# Shaping a minibinder against ribonuclease VapC

The target is ribonuclease VapC, the RNA-cleaving toxin of a bacterial toxin–antitoxin pair.

Target sequence: MKALLDVNVLIALLDLNHVHHAKAMKWFQNNLNLGWATCPITENGCIRILSQPKYSNQLSISDAVQRLRTLVASPFYEFVPDGVSLHDSAAVNVSLLSGHRQLTDVYLLALAVNHNMRLATFDGGIPLAPVVGASQSNLVVI

The site is a mostly helical surface, where leucines and phenylalanines lie among polar side chains and adjoining loops. A 77-residue minibinder faces it with two helices.

Starting binder: GKKKKSKEKKEEKIKRLKRMFRSMVRQIAENYAEAMRRAKKAGASEEDFRRVHEAYEFLLTLFEKQFKQELRKILKQ

All structures and binding effects here, however plausible, are computed and not measured. Each variant is built on the running best and compared with it, and changes always refer to the binder.

## 1. Leu59Val + Leu62Pro

What follows from Leu59Val + Leu62Pro in the second helix?

Prediction: The variant scores below the starting design. Valine keeps the target's Phe28 and Leu32 but no longer reaches Gln29. Proline preserves the contacts at 62, yet binder Phe58 loses the target's Phe28, Leu32 and Trp36. Proline lacks the backbone NH a helix needs, so distortion may contribute.

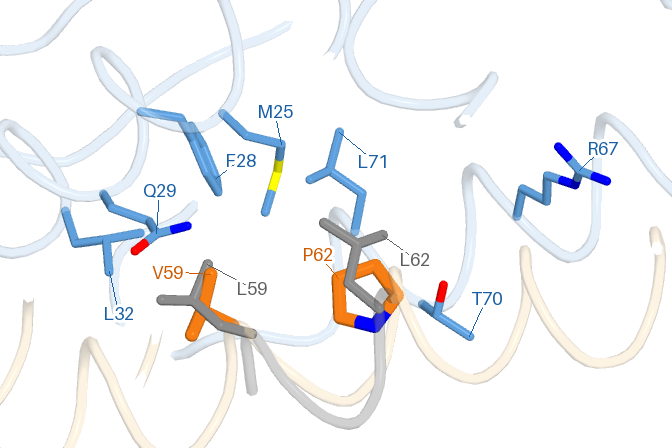
Leu59Val + Leu62Pro near target Phe28, Leu32, Thr70 and Leu71, with old side chains gray, new ones orange and target residues blue. In every panel, a dashed line is a polar contact in that particular model; the text goes by what most predictions agree on, which may be fewer bonds.

## 2. Phe58Lys + Leu59Phe + Phe67Leu + Glu70Ala

How does Phe58Lys + Leu59Phe + Phe67Leu + Glu70Ala fare?

Prediction: A far weaker binder is expected, and it cannot be placed reliably on the target. Binder Phe58 had rested against the target's Phe28, Leu32, Trp36 and Leu71, a greasy setting likely to suit lysine poorly. Alanine also cannot reproduce binder Glu70's salt bridge to target Arg67.

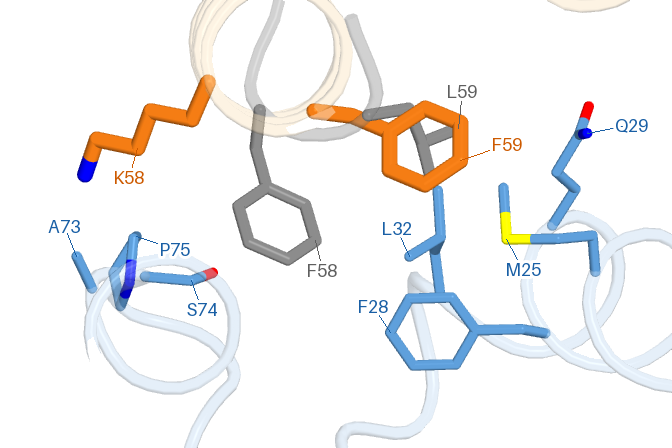
Leu59Phe + Phe58Lys, laid onto the earlier design's pose, near target Phe28, Gln29 and Leu32.

## 3. Lys65His + Gln66Leu

What does Lys65His + Gln66Leu do midway along the second helix?

Prediction: The pair is predicted to strengthen binding and becomes the running best. Histidine trades lysine's contact with target Arg67 for packing on target Gln66 and Thr70, plus a hydrogen bond to that threonine. Leucine gives up glutamine's hydrogen bonds to the target backbone but still meets its Leu14, Leu16 and Arg67. A nonpolar side chain plausibly suits those leucines, though either change could be responsible.

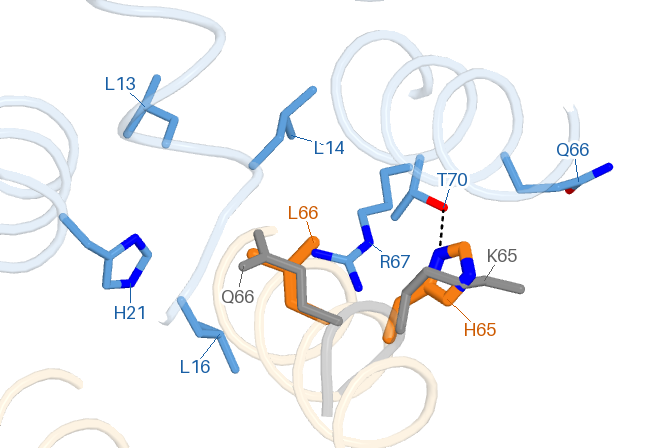
Gln66Leu + Lys65His beside target Leu14, Leu16, Gln66, Arg67 and Thr70.

## 4. Ala55Lys + Tyr56Trp + Leu66Glu

Where does Ala55Lys + Tyr56Trp + Leu66Glu lead?

Prediction: It scores far below the running best. Lysine adds contact with target Asn33, and tryptophan settles against target Gln29 and Leu32. Glutamate keeps leucine's neighbors but puts a charge beside the target's Leu14 and Leu16, where shedding water is probably costly.

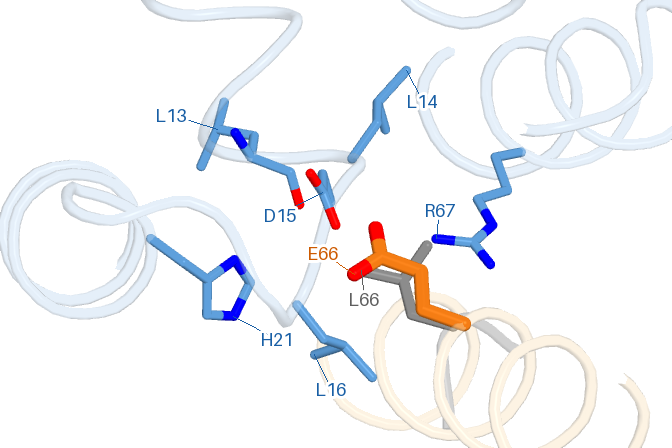
Leu66Glu among target Leu14, Asp15, Leu16 and Arg67.

## 5. Leu62Met + Glu70Tyr

What happens with Leu62Met + Glu70Tyr?

Prediction: Binding is predicted to weaken sharply. Methionine extends its reach to the target's Met25 and Phe28. Tyrosine hydrogen-bonds to target Asn17 but forfeits glutamate's links to target Arg67 and Asn57, and binder Lys73 loses that Asn57 too. Disruption of this polar network may outweigh the added packing.

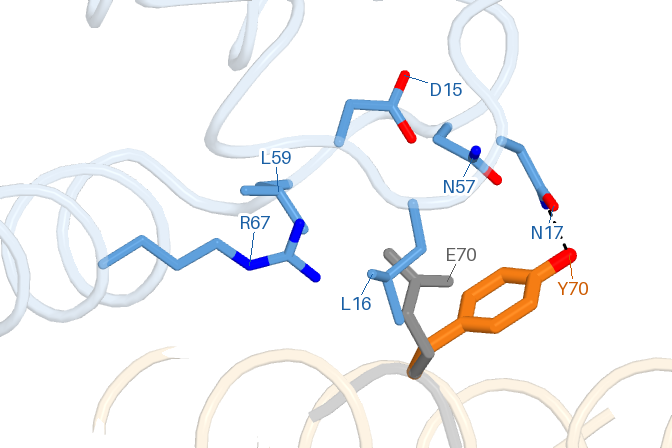
Glu70Tyr near target Asn17, Asn57 and Arg67.

## 6. Gln27Tyr + Phe58Ile

How does Gln27Tyr + Phe58Ile, one change per helix, compare?

Prediction: It scores about level with the running best, which stays. Tyrosine replaces a hydrogen bond to target Gln29 with packing there and on Lys26. Isoleucine leaves the target's Phe28, Leu32 and Trp36, keeping Leu71 and adding Thr70. A ring at binder position 58 seems dispensable in this combination.

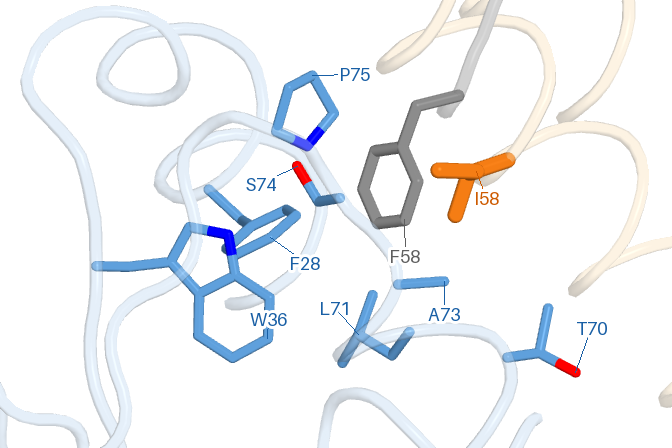
Phe58Ile near target Phe28, Trp36, Thr70 and Leu71.

## 7. Ala55Tyr + Phe58Met + Leu62Met

What comes of Ala55Tyr + Phe58Met + Leu62Met?

Prediction: The variant scores far below the running best, with no dependable bound arrangement. These positions, on successive helical turns, had covered the target's Leu32, Phe76 and Leu71. Tyrosine may crowd the space alanine occupied, and flexible methionines may fit less snugly, but there are no new contacts to confirm either idea.

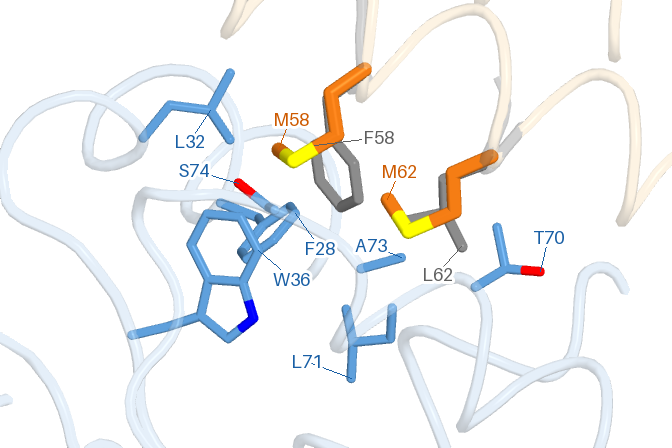
Phe58Met + Leu62Met, laid onto the earlier design's pose, near target Phe28, Leu32 and Leu71.

## 8. Gln27Leu + Ile28Leu + Tyr32His

In the first helix, what is the effect of Gln27Leu + Ile28Leu + Tyr32His?

Prediction: A stronger binder is expected, and it takes over as the running best. Binder Leu27 drops glutamine's hydrogen bond to target Gln29, and His32 only brushes that residue. Binder Leu28, however, packs on target Met25 and bonds to Gln29 through its backbone, where isoleucine hardly made contact. New contacts with the target's Leu16, Asn17 and Ala22 suggest the whole helix sits closer.

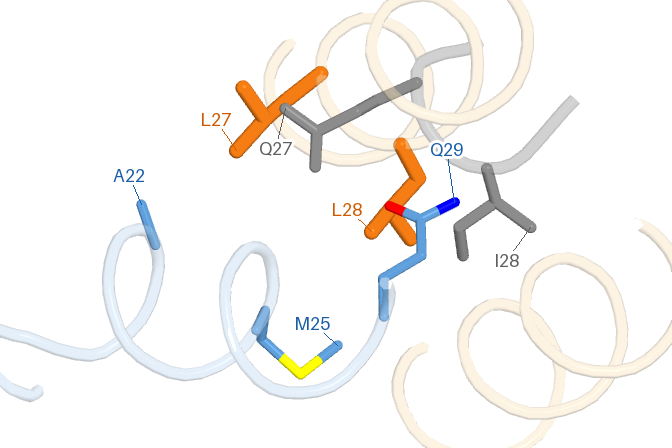
Ile28Leu + Gln27Leu facing target Ala22, Met25 and Gln29.

## 9. Arg16His + Arg38Gln + Glu70Gln

What does Arg16His + Arg38Gln + Glu70Gln bring?

Prediction: Binding is predicted to stay much the same, and the variant is not kept. Binder position 16 remains out of contact, while 38 loses its hydrogen bond to target Asn30. Glutamine at 70 hydrogen-bonds to the target's Asn57 and Arg67, and losing the salt bridge may be offset by ending the repulsion from target Asp15.

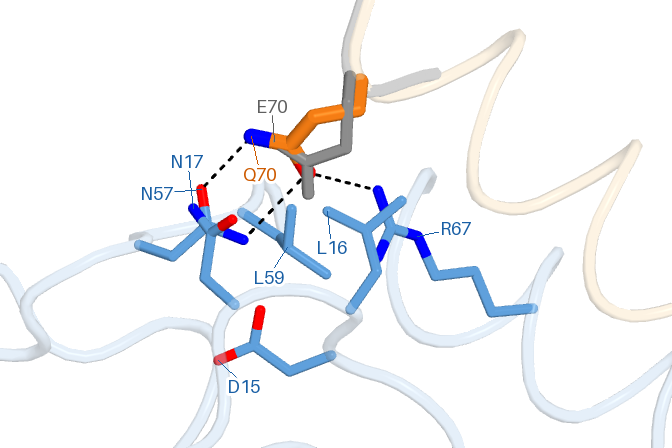
Glu70Gln among target Asp15, Asn57 and Arg67.

## 10. Gln69Lys + Lys73Asp

Near the binder's C-terminus, how does Gln69Lys + Lys73Asp perform?

Prediction: This pair is predicted to weaken binding. Lysine at 69 still touches target Asp63 but loses glutamine's hydrogen bonds to that residue's backbone and to Arg67. Aspartate at 73 abandons the target's Asn57, Gln58 and Leu59 and sits near the like-charged Asp63. Both lost bonds and repulsion are plausible costs.

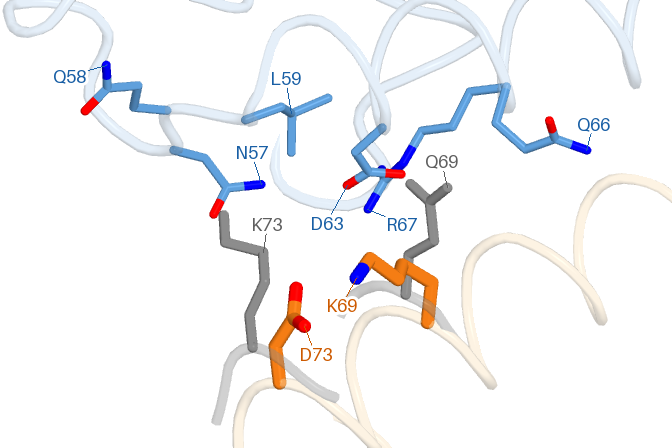
Gln69Lys + Lys73Asp near target Asn57, Gln58, Asp63 and Arg67.

## 11. Asn31Asp + His32Glu + Arg51Glu + Leu66Ile

What results from Asn31Asp + His32Glu + Arg51Glu + Leu66Ile?

Prediction: The variant falls far below the running best. Aspartate loses asparagine's hydrogen bonds to the target's Gln29 and Asn30, neither glutamate holds a contact, and the packing of position 51 on target Phe76 goes. Isoleucine still meets the target's Leu14 and Arg67 and adds Leu16. The first helix loses contacts farther along too, so its loosening is a possible cause.

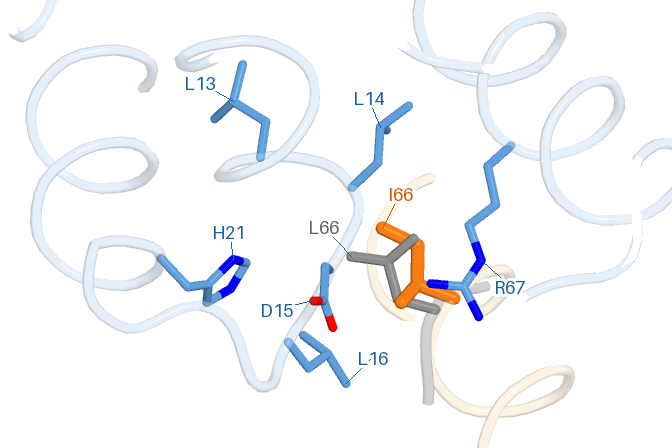
Leu66Ile beside target Leu14, Leu16 and Arg67.

## 12. Glu70Gln + Lys73Ala

What should we expect from Glu70Gln + Lys73Ala?

Prediction: A much weaker binder is expected. Glutamine now bonds to the backbone of target Leu16, giving up Asn57 and the salt bridge. Alanine cannot reach the target's Asn57, Gln58 or Leu59 as lysine did. Since Glu70Gln was tolerated in variant 9, suspicion falls on Lys73Ala, or on both positions releasing target Asn57 together.

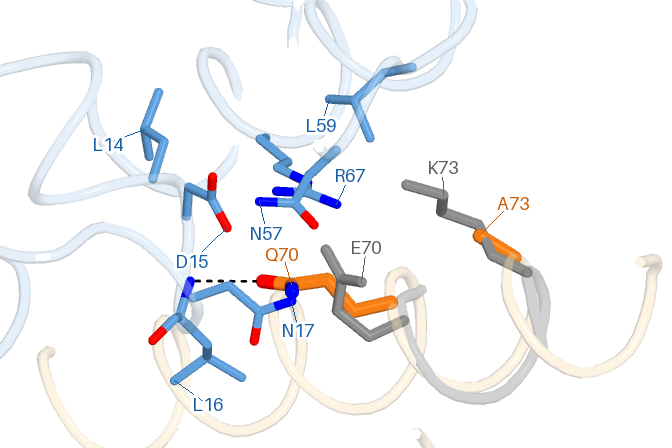
Glu70Gln + Lys73Ala near target Leu16, Asn57, Leu59 and Arg67.

## 13. Leu17Phe + Met24Gln + Leu27Val + Leu59Phe

How does the design respond to Leu17Phe + Met24Gln + Leu27Val + Leu59Phe?

Prediction: It scores far below the running best. Binder Phe17 keeps target Leu16, Phe59 adds target Leu32, and Val27 loses a faint contact. Glutamine at 24 exchanges packing on the target's Ala22 and Met25 for a hydrogen bond to His21. Lost nonpolar cover may matter, though the contacts do not clearly explain so large a drop.

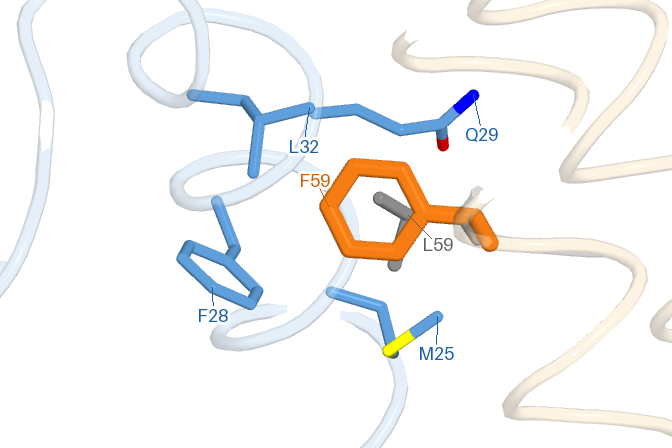
Leu59Phe against target Met25, Phe28, Gln29 and Leu32.

## 14. Leu27Lys + Phe67Trp + Glu70Arg

What does Leu27Lys + Phe67Trp + Glu70Arg do?

Prediction: Binding is predicted to weaken greatly. Lysine and tryptophan only graze the target, like their predecessors. Arginine loses glutamate's hydrogen bond to target Asn57 and its salt bridge to Arg67. Although it could in principle pair with target Asp15, it does not, and the positive Arg67 may repel it.

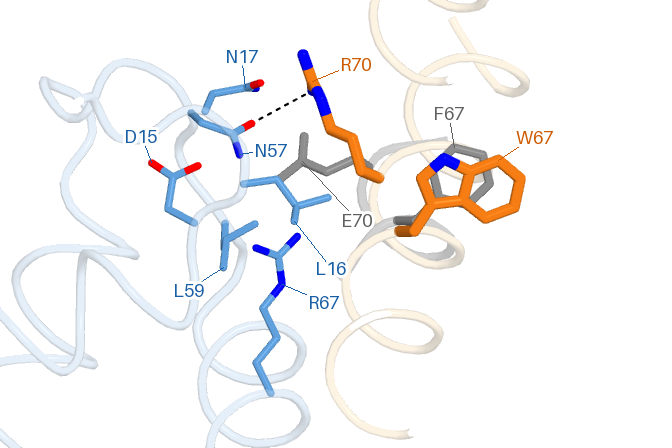
Glu70Arg + Phe67Trp near target Asp15, Leu16, Asn57 and Arg67.

## 15. Lys5Leu + Met24Ile + Arg51Lys + Phe63Thr

Where does Lys5Leu + Met24Ile + Arg51Lys + Phe63Thr land?

Prediction: It scores above the running best and replaces it. Binder position 5 lies in a loop and makes no lasting contact. Isoleucine keeps target Ala22 and trades Met25 for His21, while lysine at 51 adds target Asn33 to Phe76. Threonine surrenders most of phenylalanine's packing on the target's Leu16, His21 and Met25. With contacts both gained and lost, the source of the benefit is unclear.

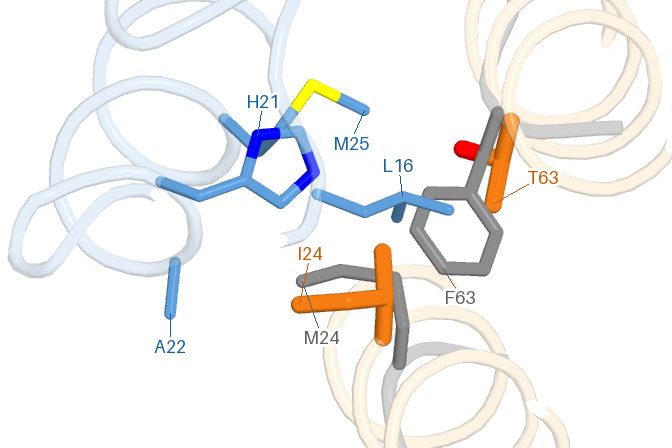
Met24Ile + Phe63Thr near target Leu16, His21, Ala22 and Met25.

## 16. Ile24Val + Leu28Glu + Gln69Met + Glu70Gln

What follows from Ile24Val + Leu28Glu + Gln69Met + Glu70Gln?

Prediction: A weaker binder is expected. Valine loses target Ala22, and glutamate brings a charge against target Met25. Methionine cannot maintain glutamine's hydrogen bonds to the target's Asp63, Gln66 and Arg67. Binder Gln70 finds new partners in target Asp15, Leu16 and Asn17, but both it and binder Lys73 let go of target Asn57, perhaps at a cost.

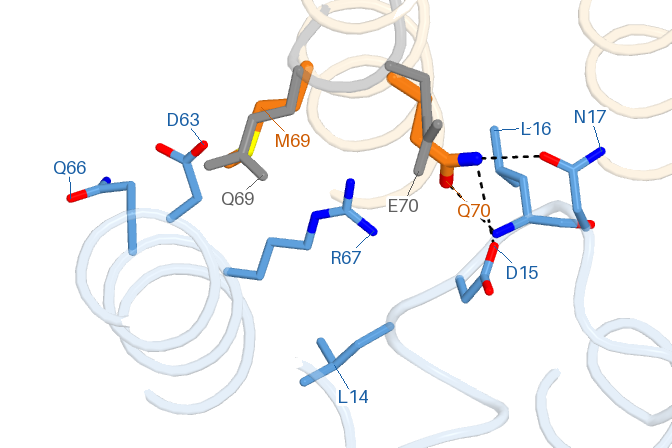
Glu70Gln + Gln69Met near target Asp15, Asn17, Asp63 and Arg67.

## 17. Leu27Trp + Asn31His + Glu34Asp + Val52Ile

How does Leu27Trp + Asn31His + Glu34Asp + Val52Ile compare?

Prediction: The set is predicted to weaken binding. Tryptophan shifts from target Ala22 to Met25, keeping Lys26, and binder positions 34 and 52 contribute almost no contact before or after. Histidine touches target Gln29 but lacks asparagine's hydrogen bonds to it and Asn30. As in variant 11, the small amide seems hard to replace.

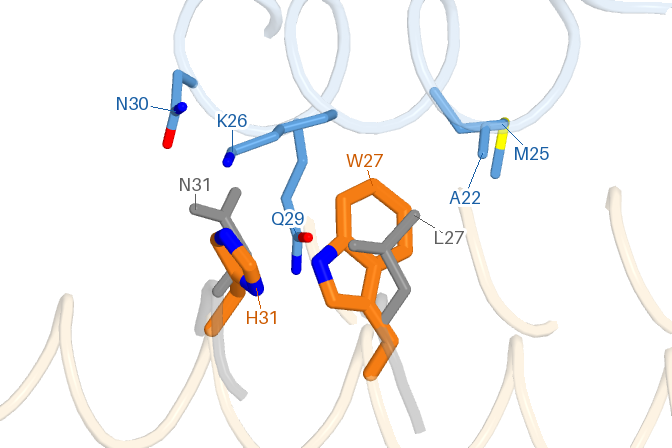
Asn31His + Leu27Trp facing target Met25, Lys26, Gln29 and Asn30.

## 18. Leu28Asn + Lys51Arg + Phe58Leu + Leu59Met

What is the effect of Leu28Asn + Lys51Arg + Phe58Leu + Leu59Met?

Prediction: This variant scores below the running best. Asparagine retains the backbone bond to target Gln29 but not the packing on it, and arginine adds a bond to target Asn33's backbone. Binder Leu58 moves from the target's Thr70, Leu71 and Ser74 toward Phe28 and Trp36, while Met59 loses target Leu32. The rearranged nonpolar surface may fit less well.

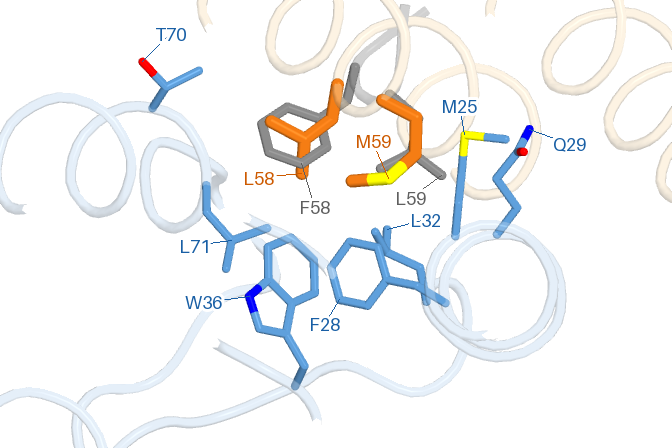
Phe58Leu + Leu59Met near target Phe28, Leu32, Trp36 and Leu71.

## 19. Arg16Asn + Lys51Glu + Thr63Gly

What happens with Arg16Asn + Lys51Glu + Thr63Gly?

Prediction: Little change in binding is expected, so the running best stands. Binder positions 16 and 63 had only faint contacts to lose. Glutamate at 51 keeps the target's Asn33 and Phe76 and hydrogen-bonds to the former, suggesting that positive charge is not essential there.

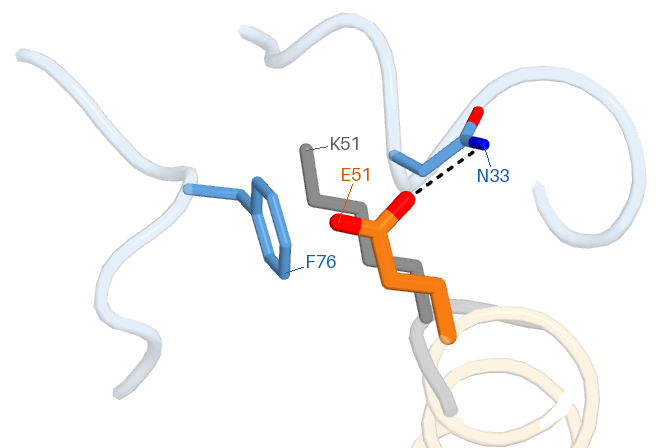
Lys51Glu beside target Asn33 and Phe76.

## What VapC wants from a binder

The overall best is variant 15, which also carries the changes from variants 3 and 8. It scores far above the starting design, and its interface is modelled with confidence.

Final binder: GKKKLSKEKKEEKIKRLKRMFRSIVRLLAENHAEAMRRAKKAGASEEDFRKVHEAYEFLLTLTEHLFKQELRKILKQ

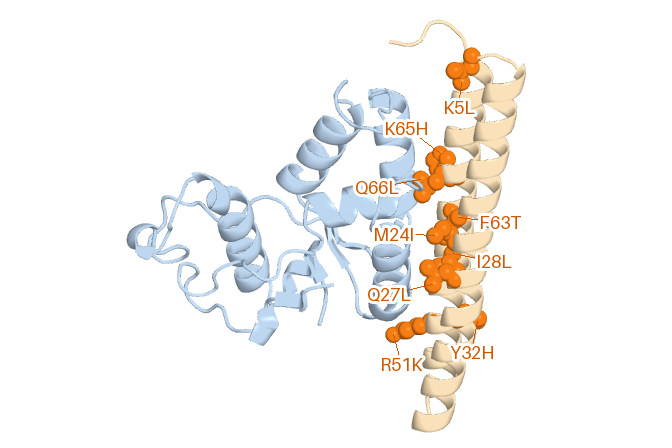
The final complex, with the target pale blue, the binder pale orange and side chains that differ from the start as orange spheres.

Because changes came in groups, preferences at single positions are inferences. The predictions favor a nonpolar center on the binder's second helix: Ala55, Phe58, Leu59 and Leu62 cover the target's Met25, Phe28, Leu32, Thr70 and Leu71, with binder Leu66 against target Leu14 and Leu16.

Beside it, they favor polar side chains with matched partners. Binder His65 bonds to target Thr70, Gln69 to target Asp63, Gln66 and Arg67, Glu70 to target Asn57 and Arg67, and Lys73 to target Asn57 and Gln58. On the first helix, they favor aliphatic residues at 24, 27 and 28, and asparagine at 31 for the target's Gln29 and Asn30. Binder positions 16, 51 and 63 appear more forgiving.

The predictions disfavor variants with charge at binder positions 28, 58 or 66, bulk at 55 or 70, proline or methionine at 62, or replacements for Asn31, Gln69 or Lys73.